# Reading a nanobody interface on a CheY-family response regulator

Our target is a chemotaxis signal relay protein, a CheY-family response regulator from Gammaproteobacteria. CheY proteins are best known for carrying signals from chemoreceptors to the flagellar motor.

The target sequence: MKKRILLVEDNLATQSQLIEILQALGYSPATANDGLGGLNLALNKRFDLIITDHKMPLMDGLVLARNLREDSFYKNVPIVLLTTDDYSLVAARAEKLNINTVLAKPLNKGDLAAALNDYAEQDIA

The binder is a nanobody, and its starting sequence is: QVQLQESGGGLVQAGGSLRLSCAGSGRTDRISIMAWFRQAPGKEREFVSSIFLKDDTPVYRDSVKGRFTIARDNAANAVYLQMNSLKPEDTAVYYCAATDRELNSYYWGQGTQVTVSS

Backbone model:
Amino acid sequence: MKKRILLVEDNLATQSQLIEILQALGYSPATANDGLGGLNLALNKRFDLIITDHKMPLMDGLVLARNLREDSFYKNVPIVLLTTDDYSLVAARAEKLNINTVLAKPLNKGDLAAALNDYAEQDIA
Amino acid sequence: QVQLQESGGGLVQAGGSLRLSCAGSGRTDRISIMAWFRQAPGKEREFVSSIFLKDDTPVYRDSVKGRFTIARDNAANAVYLQMNSLKPEDTAVYYCAATDRELNSYYWGQGTQVTVSS
């Protein structure tokens, strides 16, 4: 089964680049421009993978992740966090929230593809 | 079209409590999340709390968790925010927002002022 991906990214140029990478990998992601929009989509539709920017206006990616982990369906759904901060500044919060991958911005295609390949190979259903 | 009206703001001393209310009117059958945001002078609007109306799952900003409670009124499109142990840094205009389940768009209220004096 093809994984349903939610991409939460407030920068439209970055969002377009990430959509292009995901489409090249065979995915058709749903998109949201902030954490509240992302939460709305996630709770009203079901996704197998969440990719979210860390810093966003209104609701950032760590707040989004914490909210998703309160929902029974999303307790174990993989979350990829994209951040410009040093890993050490986010690591403890990311681990506490069961965030599976933290990727540094700016991304290259190889980094995202490698992270997603682990989840594609784990698709059993 | 959805219209949101906040009420319950005011002046309170630190340590005190306020209860904000938000009522939706118009075409409210597609509202999925109702939320509170706040904006202090010179700052950007920030998330405070939300509730998913389908199952009443609440969400809170870390700095208010344990002090604020969001809950649904008996009306399907009304919520309140119980704010306890208020601090001067909670001073802001509080805005109600609602999401549309189908259109992925937001509706905003006009805001209500909360002022916490030391």

Both chains are numbered sequentially from their first residue, so the nanobody numbers follow no antibody scheme. Nothing here is measured: the structures and the binding effects are all computational predictions.

In the starting model, the nanobody lies across a helix of the target, roughly L36 to N44, and reaches nearby loops and a second helix. From CDR1, I33 packs against the target's L39, N40 and L43, while S32 hydrogen-bonds to N40 and N44. From CDR3, T99 packs on L36 and N40 and hydrogen-bonds to N40, R101 packs on N44, and Y106 reaches D34, L36 and G37. From CDR2, F52 packs on L43 and N44, and V59 on N67. The framework joins in: F37 and F47 cover L36, L58, M59 and V63, and D62 forms a salt bridge with R66. One awkward spot stands out, where the binder's D55 sits near the target's D71, negative beside negative.

Each mutant is compared with the running best, which for now is this start.

## 1. P58E

The first substitution is in CDR2, where the binder's P58 has no steady contact with the target. Glutamate brings length and a negative charge. The mutant is inferior by the score, so the start stays. The model offers no trustworthy placement for E58, and the old contacts don't explain the drop. Losing proline's rigidity may matter, but that is a guess.

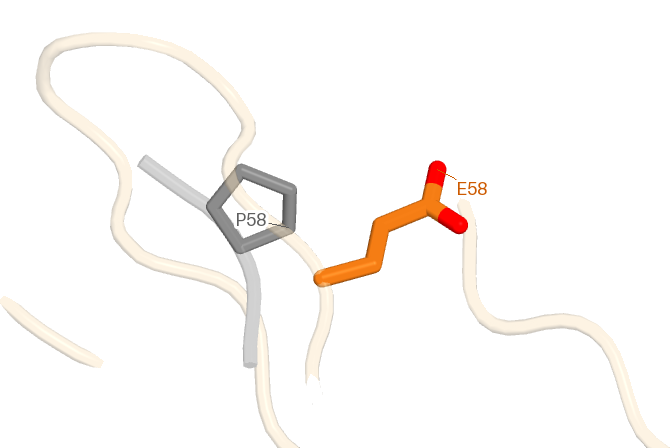
Close-up of P58E, old side chain gray and new one orange; no target residue, which would be blue, is close enough to be drawn. Throughout, dashed lines are the polar contacts of just the one model drawn; a bond that most other predictions lack is treated as absent in the text.

## 2. Y106F

Now CDR3. The binder's Y106 hydrogen-bonds to the target's D34 and to the backbone of G37, and packs on D34, L36 and G37. Phenylalanine keeps the ring and drops only the hydroxyl. Computed binding goes down sharply, and the start remains the running best. The model no longer settles on a pose it trusts. Since the hydroxyl is all that is removed, its hydrogen bonds are probably important here.

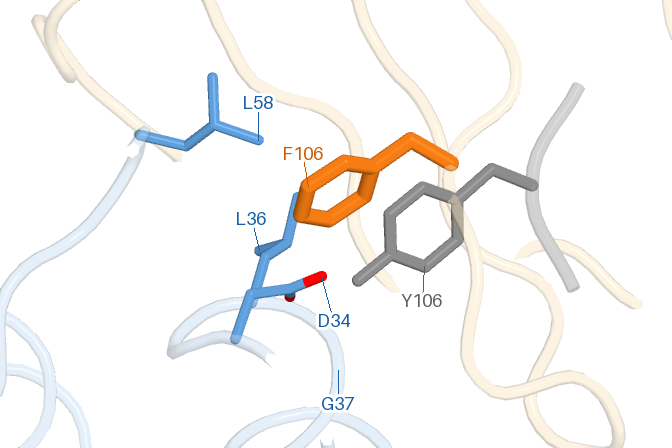
Close-up of Y106F with the target's D34, L36, G37 and L58.

## 3. Y106W

Same position, same starting contacts: D34, L36 and G37 on the target. This time the tyrosine becomes tryptophan, a larger aromatic. By the model, this mutant is far less likely to bind, and it is set aside. Again there is no reliable pose to read. Tryptophan is bulkier and lacks the tyrosine hydroxyl, so an aromatic ring alone is apparently not enough.

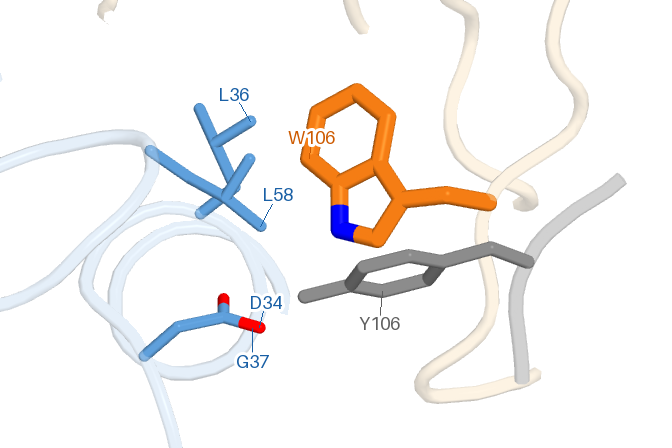
Close-up of Y106W with the target's D34, L36, G37 and L58.

## 4. I33V + A35N

Two CDR1 substitutions arrive together. The binder's I33 packs on the target's L39, N40 and L43; A35 has no steady contact. The pair is predicted to bind much more weakly, and the start carries on. Neither new side chain has a dependable position in the model. Valine fills less space than isoleucine, and asparagine adds polarity where alanine had none, but the two effects can't be separated here.

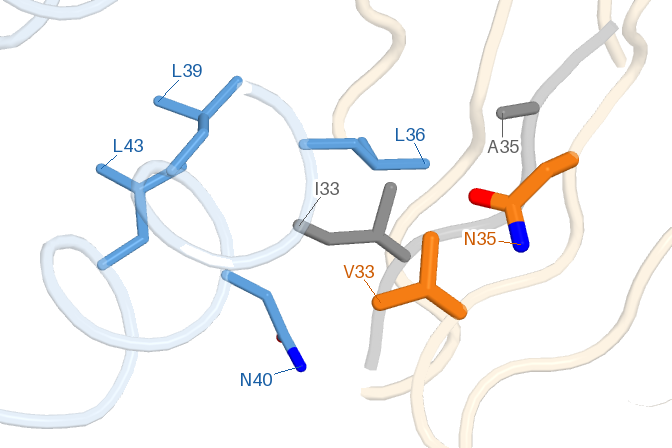
Close-up of I33V and A35N with the target's L36, L39, N40 and L43.

## 5. D55E

Back to that awkward spot in CDR2, where the binder's D55 faces the like charge of the target's D71. Glutamate keeps the charge and adds length. The substitution is predicted to weaken binding by a large margin, so it is not kept. The model can't place the new interface with confidence. What we can say is that the negative charge remains, so this change offers no obvious relief from repulsion.

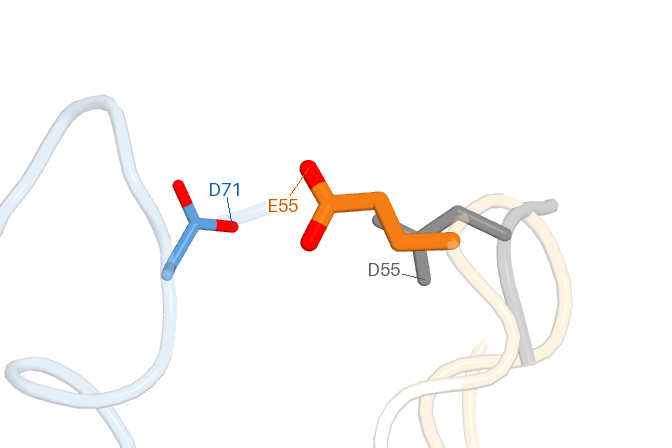
Close-up of D55E with the target's D71.

## 6. I33K

I33 again, now alone, and now to lysine. The isoleucine packs on the target's L39, N40 and L43, two of them greasy leucines. The lysine mutant is far inferior by the score, and the start stays in place. No pose comes out clearly enough to trust. A likely reason is that a positive charge is a poor match for a patch lined by leucines.

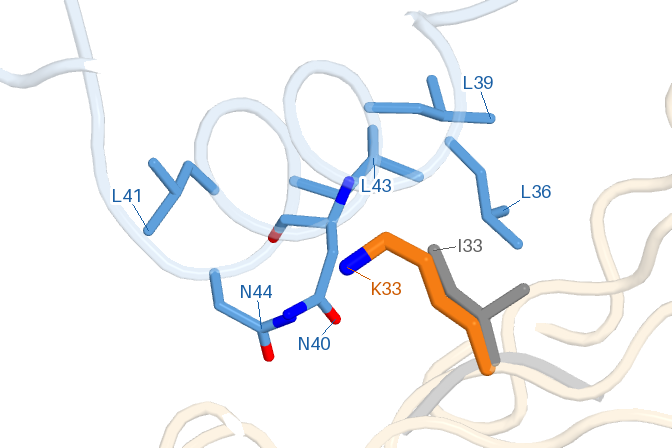
Close-up of I33K, laid onto the earlier design's pose, with the target's L36, L39, N40, L41, L43 and N44.

## 7. R30S + F52Y

This mutant combines a CDR1 change with a CDR2 change. The binder's R30 has no steady contact, while F52 packs on the target's L43 and N44. Computed binding goes down, and the start is still the running best. S30 touches nothing steadily, like the arginine before it, and Y52 loses both of the phenylalanine's contacts. Tyrosine's added polarity may suit this spot less well, though R30S could contribute too.

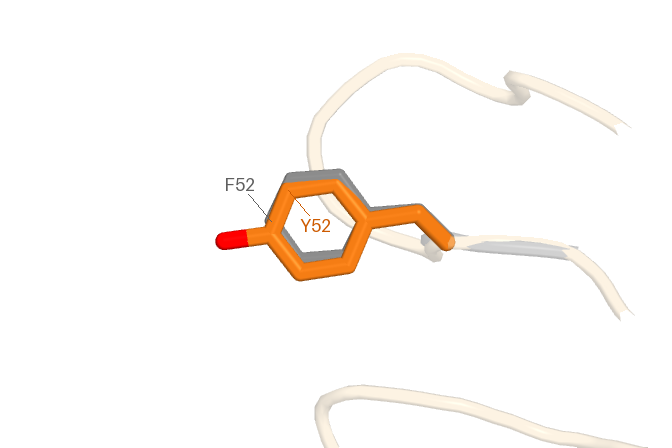
Close-up of F52Y, with the old binder laid onto the new pose; no target residue is close enough to be drawn.

## 8. I33W + Y106N

Here both anchoring loops change at once. I33 packs on the target's L39, N40 and L43; Y106 bonds to D34 and the G37 backbone and packs on D34, L36 and G37. The double mutant is much less likely to bind, by the model, and it goes no further. No placement is reliable. Asparagine is polar but has no aromatic ring, and tryptophan is much bulkier than isoleucine; either could hurt, and the pair doesn't tell us which does.

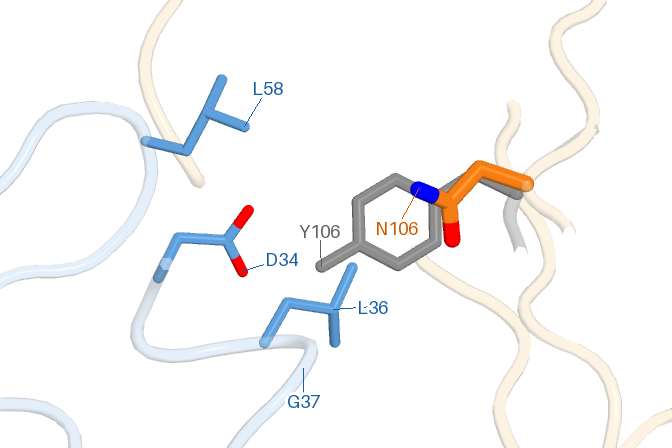
Close-up of Y106N, laid onto the earlier design's pose, with the target's D34, L36, G37 and L58.

## 9. F52D

F52 by itself this time, going from a large greasy ring to a small negative charge. The phenylalanine packs on the target's L43 and N44. The mutant is predicted to bind more weakly, so the start holds. The binder shifts to a different pose, in which D52 only grazes N40. Aspartate can't replace the greasy surface that F52 offers L43, which plausibly accounts for the loss.

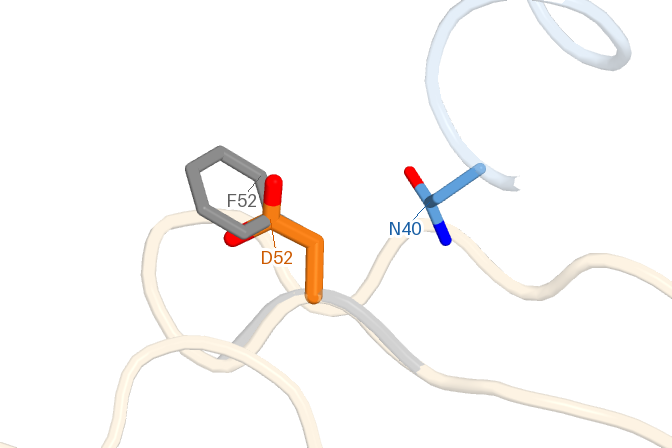
Close-up of F52D, with the old binder laid onto the new pose, and the target's N40.

## 10. R30N + S32G

Two CDR1 substitutions. R30 has no steady target contact, but S32 hydrogen-bonds to the target's N40 and N44, and glycine has no side chain to do that. This mutant is superior by the score and becomes the running best, carrying both changes forward. Neither N30 nor G32 makes a steady contact. The gains are in CDR2: F52 now packs on N67 and D71, and K54 forms a salt bridge with D71. That pairing of opposite charges may outweigh the lost hydrogen bonds, but the credit can't be divided between the two substitutions.

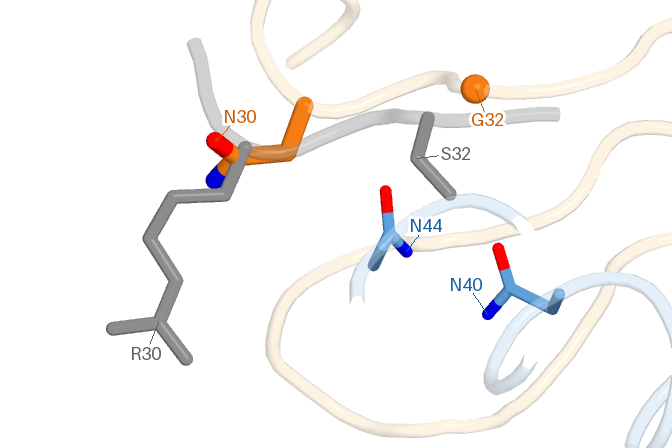
Close-up of S32G and R30N with the target's N40 and N44.

## 11. S50H

On this new background, the binder's S50, in CDR2, hydrogen-bonds to the target's N67. Histidine is considerably larger. The substitution is predicted to weaken binding severely, and the running best is unchanged. The model gives no firm pose for H50. Histidine can also hydrogen-bond, so its size is the more likely problem.

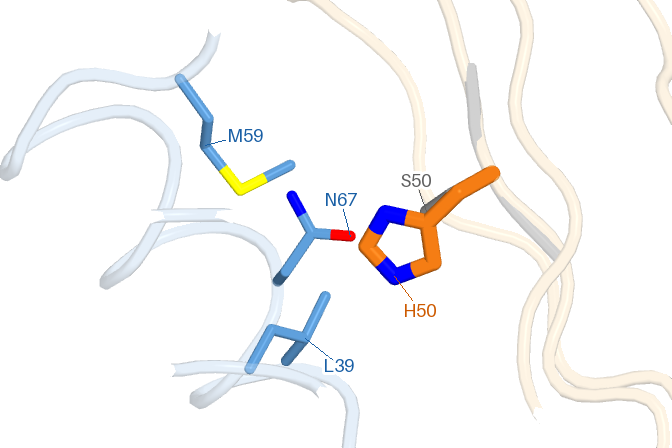
Close-up of S50H, laid onto the earlier design's pose, with the target's L39, M59 and N67.

## 12. F52L + A97K

F52 now packs on the target's L43, N67 and D71, and A97, in CDR3, has only a slight contact with L36. Leucine stays greasy but loses the ring; lysine adds length and charge. The pair is far inferior by the score and is dropped. Neither new residue is placed with confidence. A charge near L36 is one plausible fault and a smaller side chain at 52 another, with nothing here to separate them.

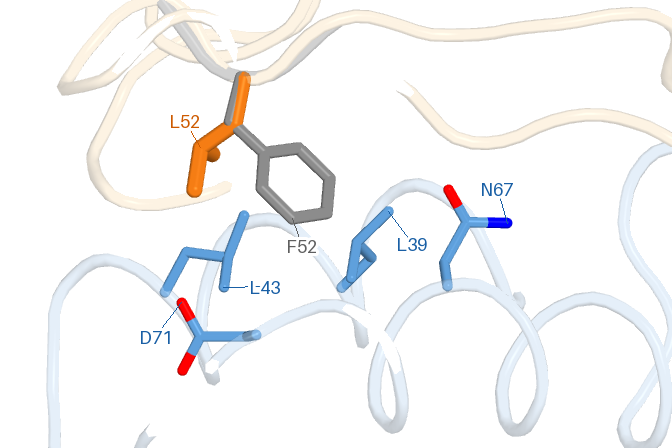
Close-up of F52L, laid onto the earlier design's pose, with the target's L39, L43, N67 and D71.

## 13. F52Y + Y106K

Before the change, F52 packs on the target's L43, N67 and D71, while Y106 hydrogen-bonds to D34 and packs on D34, L36 and L58. Computed binding falls steeply, and the running best stays. This time the contacts are readable. K106 makes a salt bridge with D34 and still packs on L36, and the binder's F47 gains a backbone-to-backbone hydrogen bond with L58. But Y52 keeps only L43, and K54 loses its salt bridge with D71. The new charge pair at D34 apparently doesn't make up for these losses.

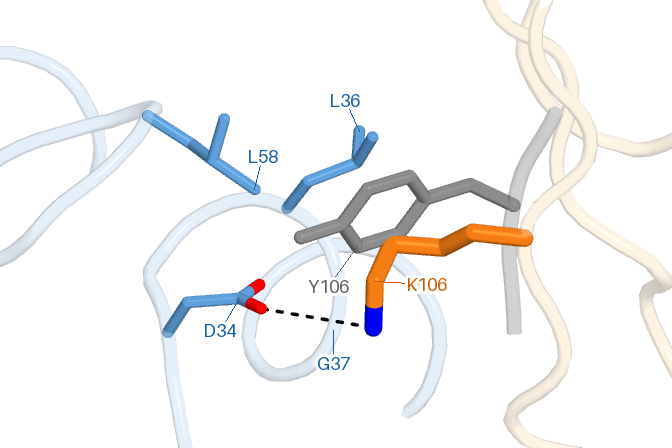
Close-up of Y106K with the target's D34, L36, G37 and L58.

## 14. R101K + Y106I

Both substitutions are in CDR3. R101 packs on the target's N44; Y106 again holds D34, L36 and L58. The mutant is predicted to bind far more weakly, and is not carried on. K101 makes only slight contact with N40 and N44, and I106 keeps just L36, although F47 gains the same backbone bond with L58. Isoleucine is greasy but cannot hydrogen-bond to D34 through its side chain, a likely part of the cost.

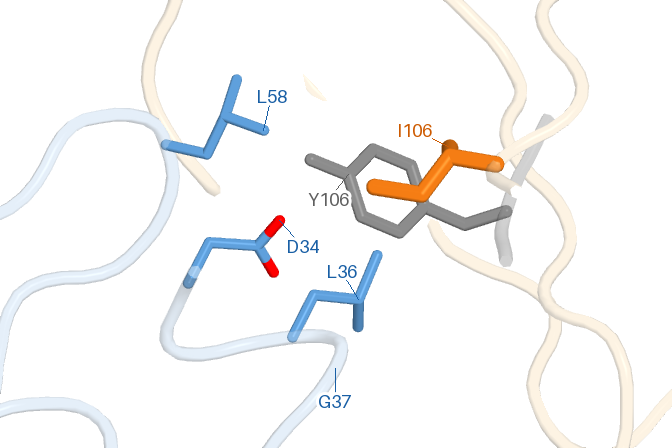
Close-up of Y106I with the target's D34, L36, G37 and L58.

## 15. T99K

The binder's T99, in CDR3, packs on the target's L36 and N40 and hydrogen-bonds to N40. Lysine is longer and charged. By the model, the mutant is much less likely to bind, leaving the running best as it was. There is no credible pose to inspect. The small, polar threonine probably fits a space that a long charged chain does not.

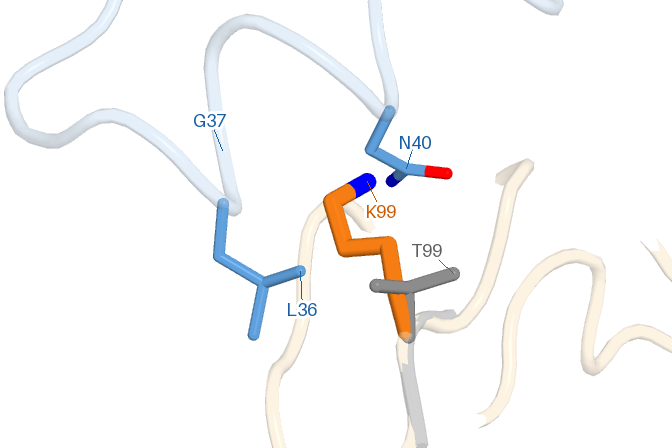
Close-up of T99K, laid onto the earlier design's pose, with the target's L36, G37 and N40.

## 16. L53V

The last substitution is in CDR2, where L53 has no steady contact with the target. Valine is slightly smaller and equally greasy. The mutant is predicted to bind more tightly and replaces the running best. V53 makes no steady contact either, and F52 even loses its packing on N67. The contacts don't explain this gain.

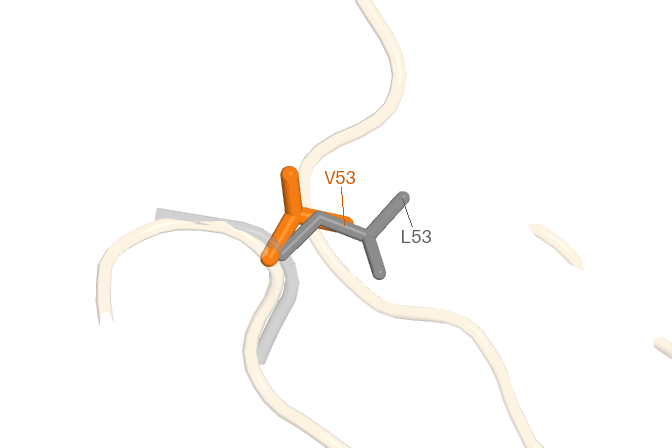
Close-up of L53V; no target residue is close enough to be drawn.

## The overall best

The best design is therefore the start plus R30N, S32G and L53V. It is predicted to bind much more tightly than the start, and its modelled interface is confident.

Its sequence: QVQLQESGGGLVQAGGSLRLSCAGSGRTDNIGIMAWFRQAPGKEREFVSSIFVKDDTPVYRDSVKGRFTIARDNAANAVYLQMNSLKPEDTAVYYCAATDRELNSYYWGQGTQVTVSS

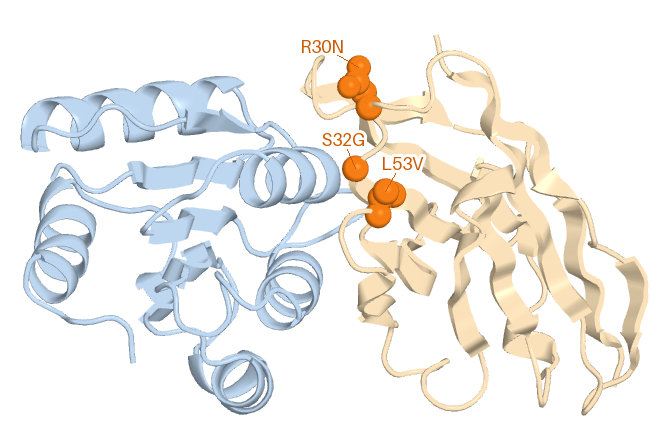
The whole final complex, target pale blue and binder pale orange, with the side chains that differ from the start as orange spheres.

## What this target wants from a binder

The predictions favor a greasy core with polar contacts around it. At 106, they favor tyrosine: phenylalanine and tryptophan each fail alone, and asparagine, lysine and isoleucine fail in pairs. A ring plus a hydroxyl facing D34 and L36 seems to be the need. At 33, keep isoleucine against L39 and L43; lysine alone is strongly disfavored, while valine and tryptophan were tried only alongside other changes. At 52, phenylalanine is favored over aspartate, and probably over tyrosine and leucine, which came only in pairs.

Small polar residues suit 50 and 99, near N67 and N40; the larger histidine and lysine tried there are disfavored. Around D71, a positive charge such as K54 looks useful, and lengthening D55 to glutamate does not. D62 offers the matching negative charge for R66. Finally, residues without direct contact still count: N30 with G32, and V53, accompany predicted gains, while E58 accompanies a loss.